# Editing a nanobody against a stress-response A/B barrel protein

How does a binder cover an aromatic ring and its hydrophobic neighbours on a helical surface while also satisfying the lysines and acids around them? That was the problem posed to a 118-residue nanobody by this site on a stress-response A/B barrel domain-containing protein from Bacteroidota. All structures and changes in binding were computed, not measured.

Target sequence: MPQNYFMVRHIVFLKYQGLLNQADQDEVVREVKSQLELLPAIIPGIDFFEVHHVLPIDGSSPDLVIVSEFADMDALKAYLFHPAHLAFVEWNKDKCPKIAAADSLI

Starting nanobody: EVQLVESGGGLVQPGGSLTLSCAASGSLFDELPFAWYRQAPGKKRELVAGIENDGSTIYMDSVKGRFTISRDNAKNSVYLQMNSLRAEDTAVYYCAAFNFDDDTLVYWGQGTLVTVSS

This is the structural model for those sequences.
Amino acid sequence: MPQNYFMVRHIVFLKYQGLLNQADQDEVVREVKSQLELLPAIIPGIDFFEVHHVLPIDGSSPDLVIVSEFADMDALKAYLFHPAHLAFVEWNKDKCPKIAAADSLI
Amino acid sequence: EVQLVESGGGLVQPGGSLTLSCAASGSLFDELPFAWYRQAPGKKRELVAGIENDGSTIYMDSVKGRFTISRDNAKNSVYLQMNSLRAEDTAVYYCAAFNFDDDTLVYWGQGTLVTVSS
Repeated sequence: MPQNYFMVRHIVFLKYQGLLNQADQDEVVREVKSQLELLPAIIPGIDFFEVHHVLPIDGSSPDLVIVSEFADMDALKAYLFHPAHLAFVEWNKDKCPKIAAADSLI
Repeated sequence: EVQLVESGGGLVQPGGSLTLSCAASGSLFDELPFAWYRQAPGKKRELVAGIENDGSTIYMDSVKGRFTISRDNAKNSVYLQMNSLRAEDTAVYYCAAFNFDDDTLVYWGQGTLVTVSS
């Protein structure tokens, strides 16, 4: 495949999985989004990285979506194994854990 | 549940070699990525090398060409061959296993000390 037409898009859905009331849940979700938004300044090799609140269609909808892009699979792997990413994952495990992820060529 | 035990650390002169081993117990080894991390005094923990379940690898730039990560799924073990050691490689080395599909769980070993000194 031509190298210059394909990057890797990494999409992750996160969902709050606690028992707090709605106001406290919303605060946790905002904090998780804020912490995610720090990662592009710390982790090299991220070509695109945005975190968005998901529109609530029903009770199964995620709370956040991460849309990210990397030059190739090696750059994506470097992100996944990066200590700052792992620190976020460990901090986030009782807040808004990942419920789905997808990777595609673009 | 995965339990990890590192071994092989010790004192070595600059230019020397060590092999670190990480023995995993539990039922999940074959499907998990593994990595070695290190933490020197006063520094943050950093990735040294990672290996996927399919054998593909990643290395930090400063160890490329000197360190080799490998896995032996039959023995539930991951290895870090460290050659051409330098003083800056002095650190506690940790083995970690990941379940990226299940809330990205991370399992850590207790660490093994590597000291590179003349």

Numbering runs sequentially along each chain, without an antibody scheme. In the starting model, residues from all three CDRs and the framework gathered around the target's Phe81, and the binder's Tyr37 hydrogen-bonded to its backbone. CDR3 reached on to the target's Leu86, Val89 and the loop at Pro97 and Lys98.

Round 1. The edits were Glu52Tyr in CDR2 and Phe98Tyr in CDR3. The glutamate had rested on the target's Lys77 and Phe81, the phenylalanine on its Phe81 and Leu86. This form was predicted to perform on a par with the starting design, which was retained. Tyr52 kept the same partners, while Tyr98 left the target's Phe81 for Leu86 and Val89, apparently an even trade.

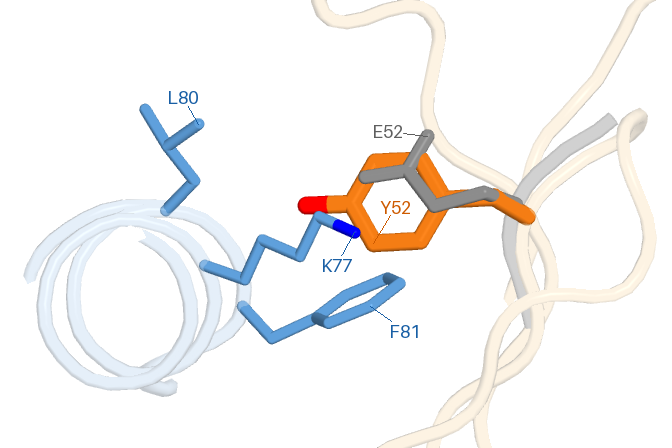
Glu52Tyr beside target Lys77, Leu80 and Phe81, with the old side chain gray, the new one orange and target residues blue. Throughout, dashed lines are the polar contacts of just the one model drawn; the description keeps to bonds found in a majority of the models.

Round 2. Phe98Ile and Asp103Asn changed CDR3, where the phenylalanine had touched the target's Phe81 and Leu86 and the aspartate its Pro97. After these edits the binder was predicted to bind tighter, and it became the best design so far. Ile98 kept only the Phe81 contact, while Asn103 added packing against the target's Lys98 and a hydrogen bond to its backbone. An amide can donate a hydrogen bond where a carboxylate cannot, which may have helped, though neither edit was tested alone.

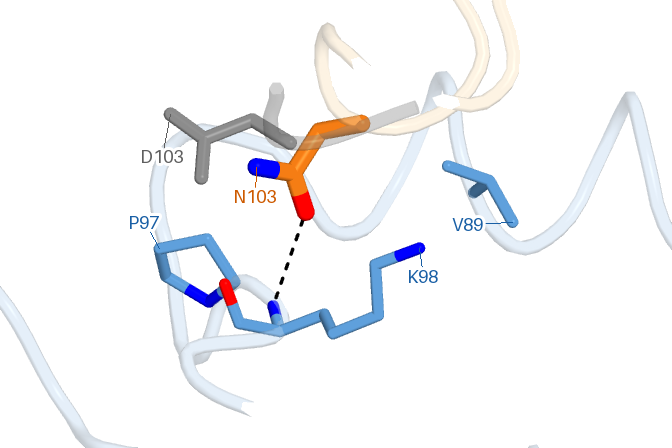
Asp103Asn with target Val89, Pro97 and Lys98.

Round 3. Asn103Tyr replaced that asparagine at the target's Pro97 and Lys98, and Val106Leu enlarged a CDR3 residue lying on its Leu86. Introducing the pair was expected to leave binding about intact, and neither was kept. Tyr103 lost the hydrogen bond but met the target's His85, Val89 and Lys98, Leu106 stayed on Leu86, and the binder's Thr104 came off Val89. Gains and losses seemed to cancel.

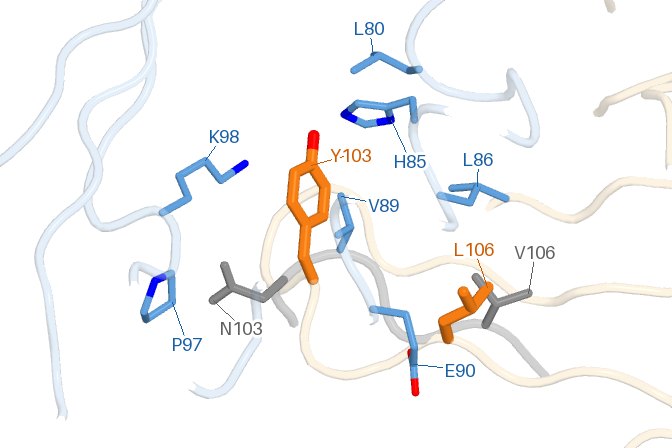
Asn103Tyr and Val106Leu among target His85, Leu86, Val89 and Lys98.

Round 4. Phe34Trp and Ala35Asp in CDR1 came with Ile98Val. Ala35 and Ile98 had both sat against the target's Phe81, which Phe34 only grazed. So edited, the binder was predicted to bind far less strongly. No reliable pose emerged, but I suspect the cost of burying a carboxylate beside a hydrophobic ring.

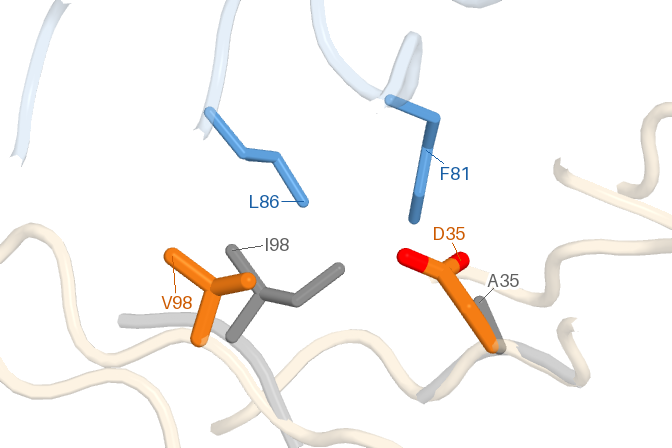
Ile98Val and Ala35Asp laid onto the earlier pose, near target Phe81 and Leu86.

Round 5. Ala35Glu was combined with Ser56Tyr and Ile58Asn in CDR2. The alanine had touched the target's Phe81, the serine had hydrogen-bonded to its Lys77, and the isoleucine had spanned its Lys77, Ala78 and Phe81. Once these were introduced, the modelled interaction weakened greatly. The binder could not be placed with confidence. An acid at position 35 was again a plausible cause, although two other contact residues changed with it.

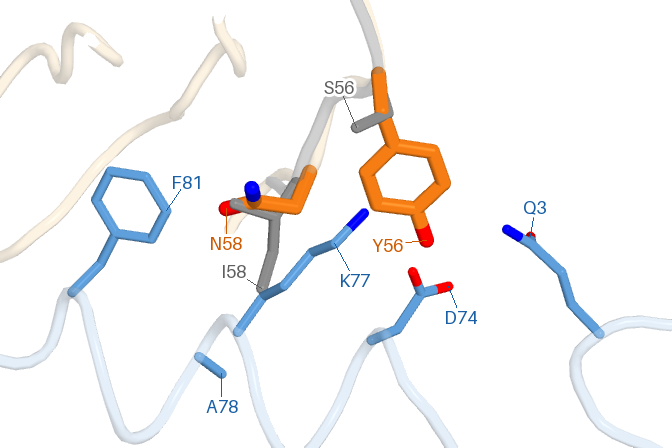
Ile58Asn and Ser56Tyr superimposed on the earlier pose, by target Asp74, Lys77, Ala78 and Phe81.

Round 6. Ser56Trp and Ile58Asp replaced the same serine at the target's Lys77 and the isoleucine across its Lys77, Ala78 and Phe81. Predicted binding was, tentatively, unchanged, and the round 2 design stood. Asp58 only brushed the target's Ala78, but Trp56 lay against its Lys77 and Phe81 and hydrogen-bonded to its Asp74. The indole may have supplied the packing lost with the isoleucine.

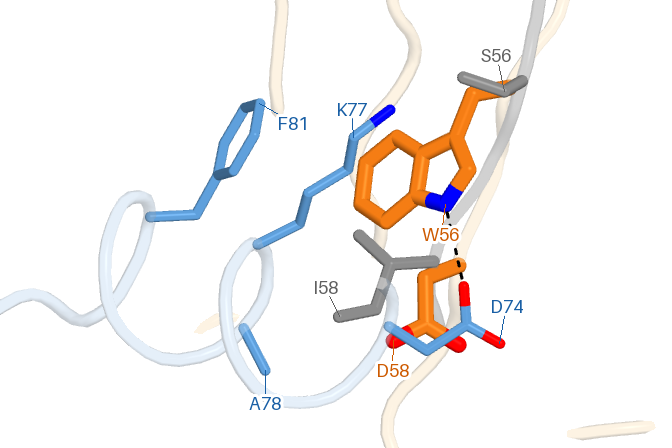
Ser56Trp and Ile58Asp with target Asp74, Lys77, Ala78 and Phe81.

Round 7. Ala35Pro and Ile58Arg altered two neighbours of the target's Phe81, the isoleucine also having covered its Lys77 and Ala78. This form performed far worse in prediction than the best design so far, and gave no trustworthy pose. Proline may have disturbed the strand carrying position 35, and arginine would have brought positive charge close to the target's lysine.

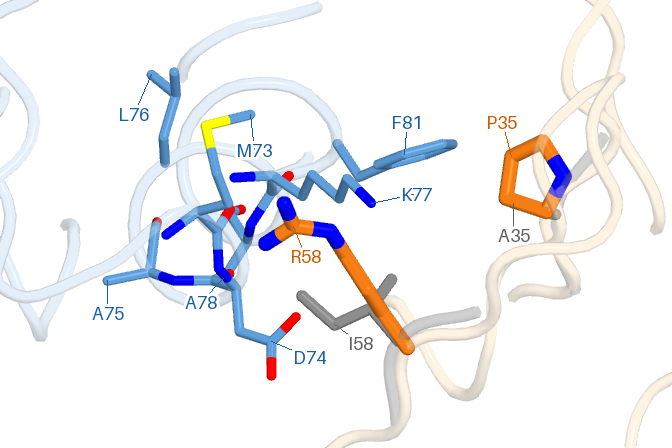
Ile58Arg and Ala35Pro laid onto the earlier pose, near target Asp74, Lys77, Ala78 and Phe81.

Round 8. Gly50Ala added a methyl where CDR2 had scarcely reached the target's Phe81, and Thr104Leu changed a CDR3 contact with its Val89. Afterwards the binder was expected to bind much as before, so the edits were dropped. Ala50 now met the target's Phe81, and Leu104 its Leu86 and Val89. However, Ile58 left the target's Ala78 and Phe100 lost its backbone hydrogen bond to the target's Lys98, perhaps offsetting the added packing.

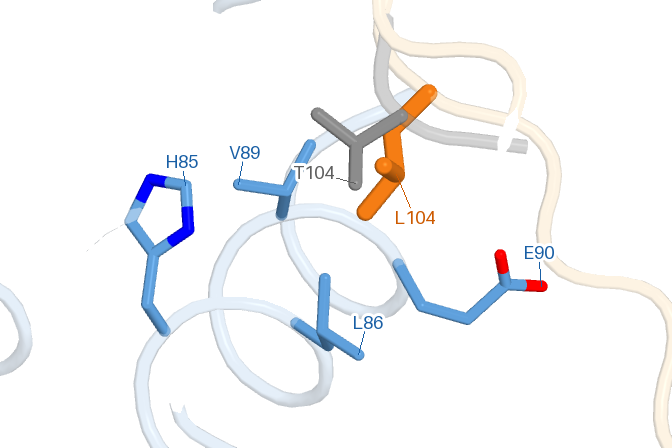
Thr104Leu beside target His85, Leu86, Val89 and Glu90.

Round 9. The edits were Glu52Lys, Ile58Val and Thr104Arg. On the target, the glutamate had touched Phe81, the isoleucine Lys77, Ala78 and Phe81, and the threonine Val89. Introducing all three lowered computed binding sharply and left the pose uncertain. Added positive charge probably suited a site flanked by the target's Lys77 and Lys98 poorly, though the shorter valine could also have mattered.

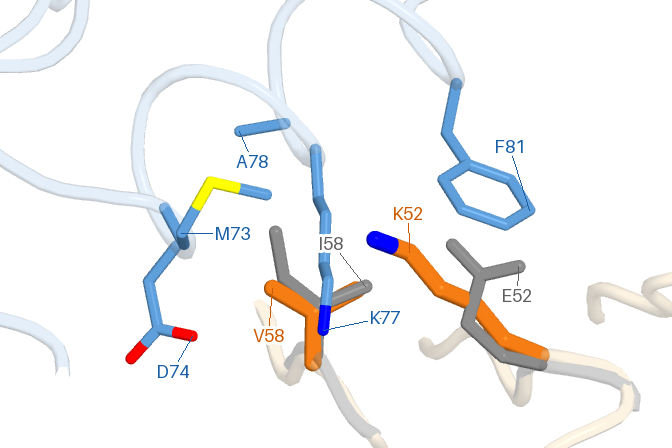
Ile58Val and Glu52Lys superimposed on the earlier pose, by target Lys77, Ala78 and Phe81.

Round 10. Glu52Trp was paired with Phe100Lys in CDR3. Both old residues had contacted the target's Phe81, and Phe100 had also touched its Leu80 and made a backbone hydrogen bond to its Lys98. With these edits the binder was predicted to bind less strongly. No dependable contacts could be read, but exchanging a ring for a charge on a hydrophobic patch seemed the likelier cause, since position 52 had accepted an aromatic residue in round 1.

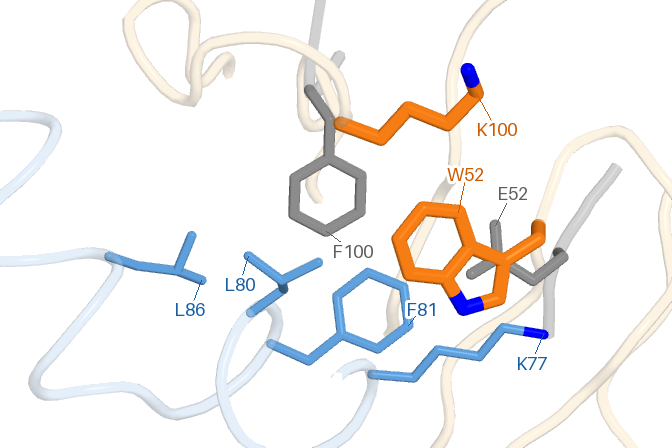
Glu52Trp and Phe100Lys with target Lys77, Leu80, Phe81 and Leu86.

Round 11. Ala35Trp and Glu52Tyr put aromatic side chains at two positions that had touched the target's Phe81. Once they were in, the predicted interaction weakened greatly, with no convincing pose. Tyr52 had been tolerated earlier, so I would infer that tryptophan was too large for the space the alanine had filled.

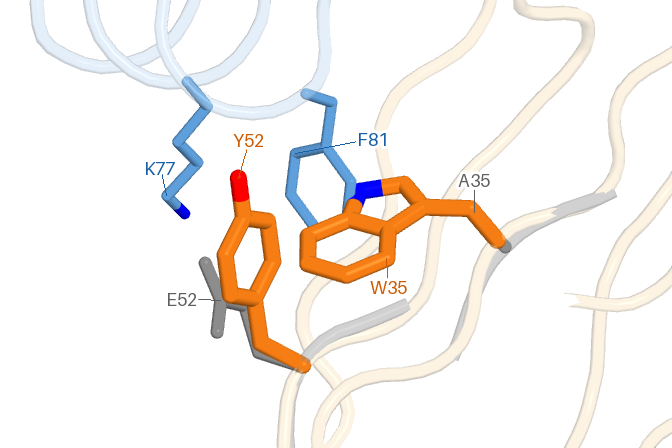
Glu52Tyr and Ala35Trp laid onto the earlier pose, near target Lys77 and Phe81.

Round 12. Thr57Asn and Ile58Tyr changed adjacent CDR2 residues, the first without a steady target contact and the second lying across the target's Lys77, Ala78 and Phe81. Modelled binding was, tentatively, reduced. Asn57 found no lasting partner either, and Tyr58 kept Lys77 and Phe81 but lost Ala78. The flat ring may have fitted the helix less well, though an indirect effect of Asn57 remained possible.

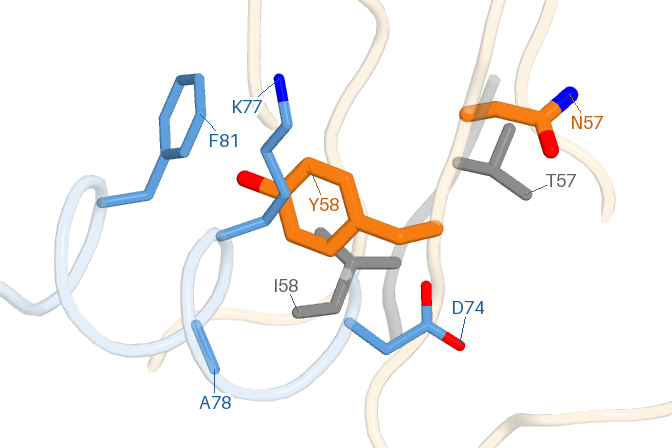
Ile58Tyr and Thr57Asn beside target Asp74, Lys77, Ala78 and Phe81.

Round 13. Ile98Trp and Thr104Trp replaced CDR3 residues that had rested on the target's Phe81 and Val89, respectively. This form was computed to perform far worse than the best design so far, and its placement was unresolved. Tyrosine at 98 and leucine at 104 had each been accommodated, so two indoles may simply have exceeded the room available.

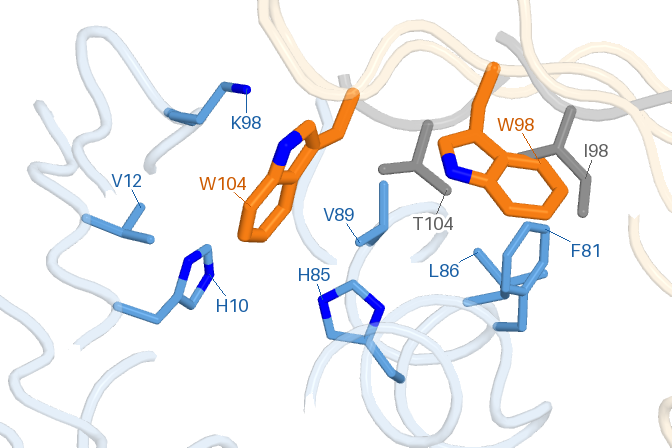
Thr104Trp and Ile98Trp among target Phe81, His85, Leu86, Val89 and Lys98.

Round 14. Ala35Ser added a hydroxyl to a residue touching the target's Phe81, while Thr104Val removed one from a residue touching its Val89. After these edits the binder was predicted to bind more loosely. There was no reliable pose to inspect. Because position 104 had tolerated hydrophobic leucine, the result suggested, without isolating it, that even modest polarity was unwelcome at 35.

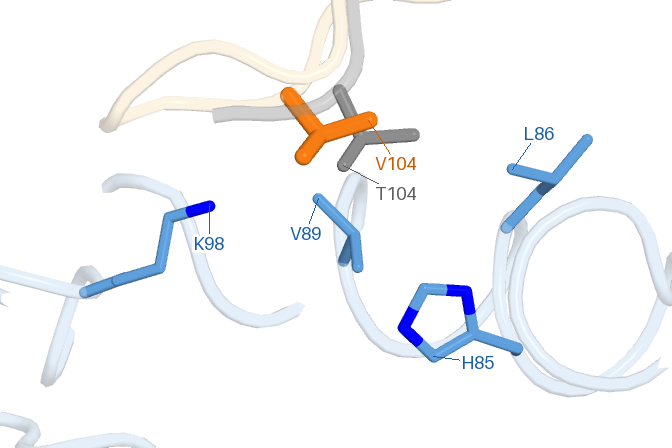
Thr104Val with target His85, Leu86, Val89 and Lys98.

Round 15. Asp101Gly, Thr104Pro and Leu105Phe all fell in CDR3. Of the old residues only the threonine had a steady contact, with the target's Val89. Introducing them raised predicted binding greatly, giving a new best design so far. The Gly101 backbone hydrogen-bonded to the target's Lys98, Pro104 lay against its Val89 and Lys98, and Phe105 grazed Val89. Nearby, Phe100 gained the target's His85 and Asp102 its Ile99, while Asn103 exchanged its earlier hydrogen bond to Lys98 for one between the two backbones. Glycine permits unusual backbone angles and proline restricts them, so the edits together probably reshaped the loop to match the target.

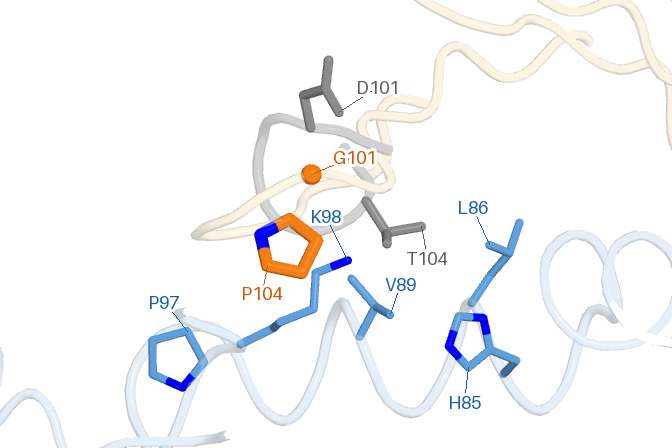
Thr104Pro and Asp101Gly beside target His85, Val89, Pro97 and Lys98.

Round 16. Phe34Tyr changed a residue just within reach of the target's Phe81, and Asp102Pro one resting on its Ile99. So edited, the binder was expected to bind less strongly than the round 15 design, which was kept. Both new residues made the same contacts as the old, leaving the loss unexplained. A second proline might have strained the loop.

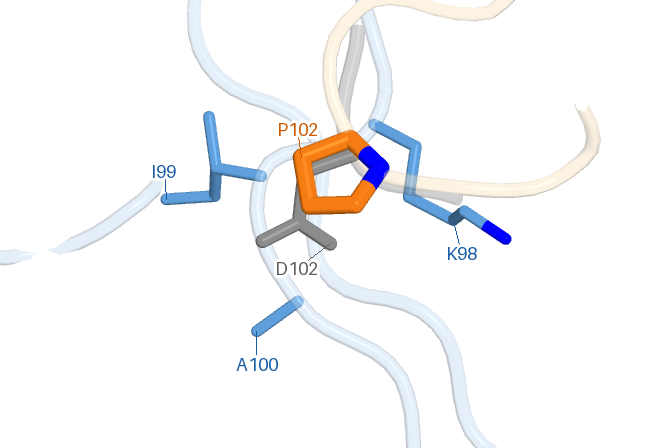
Asp102Pro with target Lys98, Ile99 and Ala100.

Round 17. Pro33Asp and Phe34Tyr altered CDR1, where the proline had sat against the target's Phe81 and the phenylalanine had brushed it. Once they were introduced, the modelled interaction strengthened, and both were kept. Their own contacts were unchanged, but the binder's Glu52 regained packing on the target's Lys77 and Phe81 and formed a salt bridge with that lysine. The benefit may therefore have been indirect. Tyr34 had also appeared in the previous round's loss, which pointed toward Asp33 without establishing it.

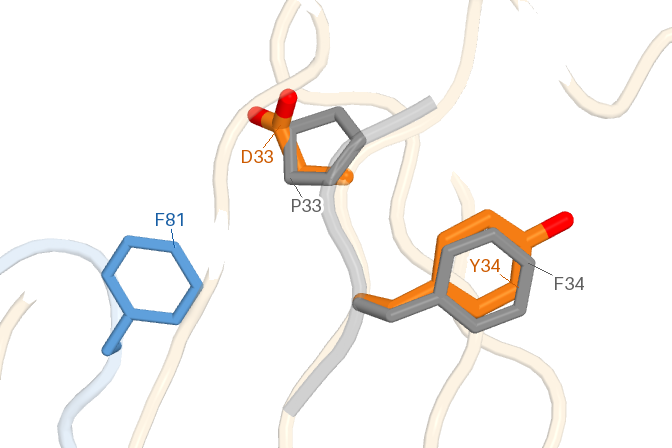
Pro33Asp and Phe34Tyr beside target Phe81.

The round 17 design was the best overall and was predicted to bind far better than the start. It carried Pro33Asp, Phe34Tyr, Phe98Ile, Asp101Gly, Asp103Asn, Thr104Pro and Leu105Phe.

Final nanobody: EVQLVESGGGLVQPGGSLTLSCAASGSLFDELDYAWYRQAPGKKRELVAGIENDGSTIYMDSVKGRFTISRDNAKNSVYLQMNSLRAEDTAVYYCAAINFGDNPFVYWGQGTLVTVSS

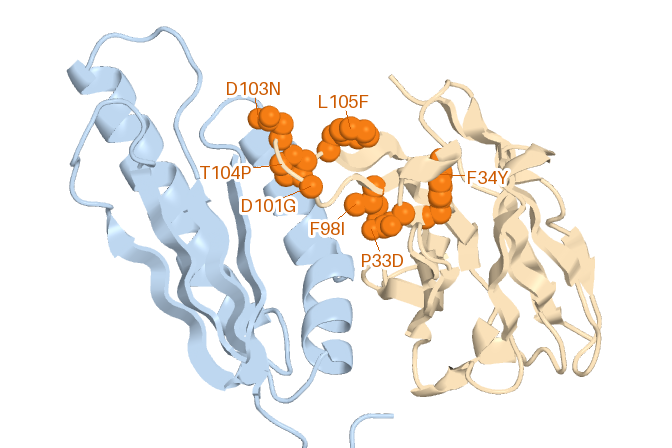
The final complex, with the target pale blue, the binder pale orange and side chains that differ from the start as orange spheres.

The predictions favored, first, a snug and largely nonpolar enclosure for the target's Phe81, built from the binder's Ala35, Leu47, Ile58, Ile98 and Phe100, with Tyr37 bonding to its backbone. Position 35 appeared to need a small nonpolar side chain, since every variant that replaced the alanine lost ground, though always alongside other edits. Isoleucine served well at 58 and 98, as did an aromatic ring at 100, and losing Ile58 was tolerated only when Trp56 came with the change.

Around that core, the models favored polar partners for the target's charges: Glu52 and Ser56 for its Lys77, and the indole NH of Trp108 for its Glu90. Aspartate was accepted at binder position 33. In CDR3 they preferred the combination of Gly101, Pro104 and Phe105, with the loop's backbone bonding to the target's Lys98 and Val106 covering its Leu86 and Val89. They argued against charge, polarity, proline or bulk at 35, new lysines or arginines facing this site, paired tryptophans at 98 and 104, and probably proline at 102.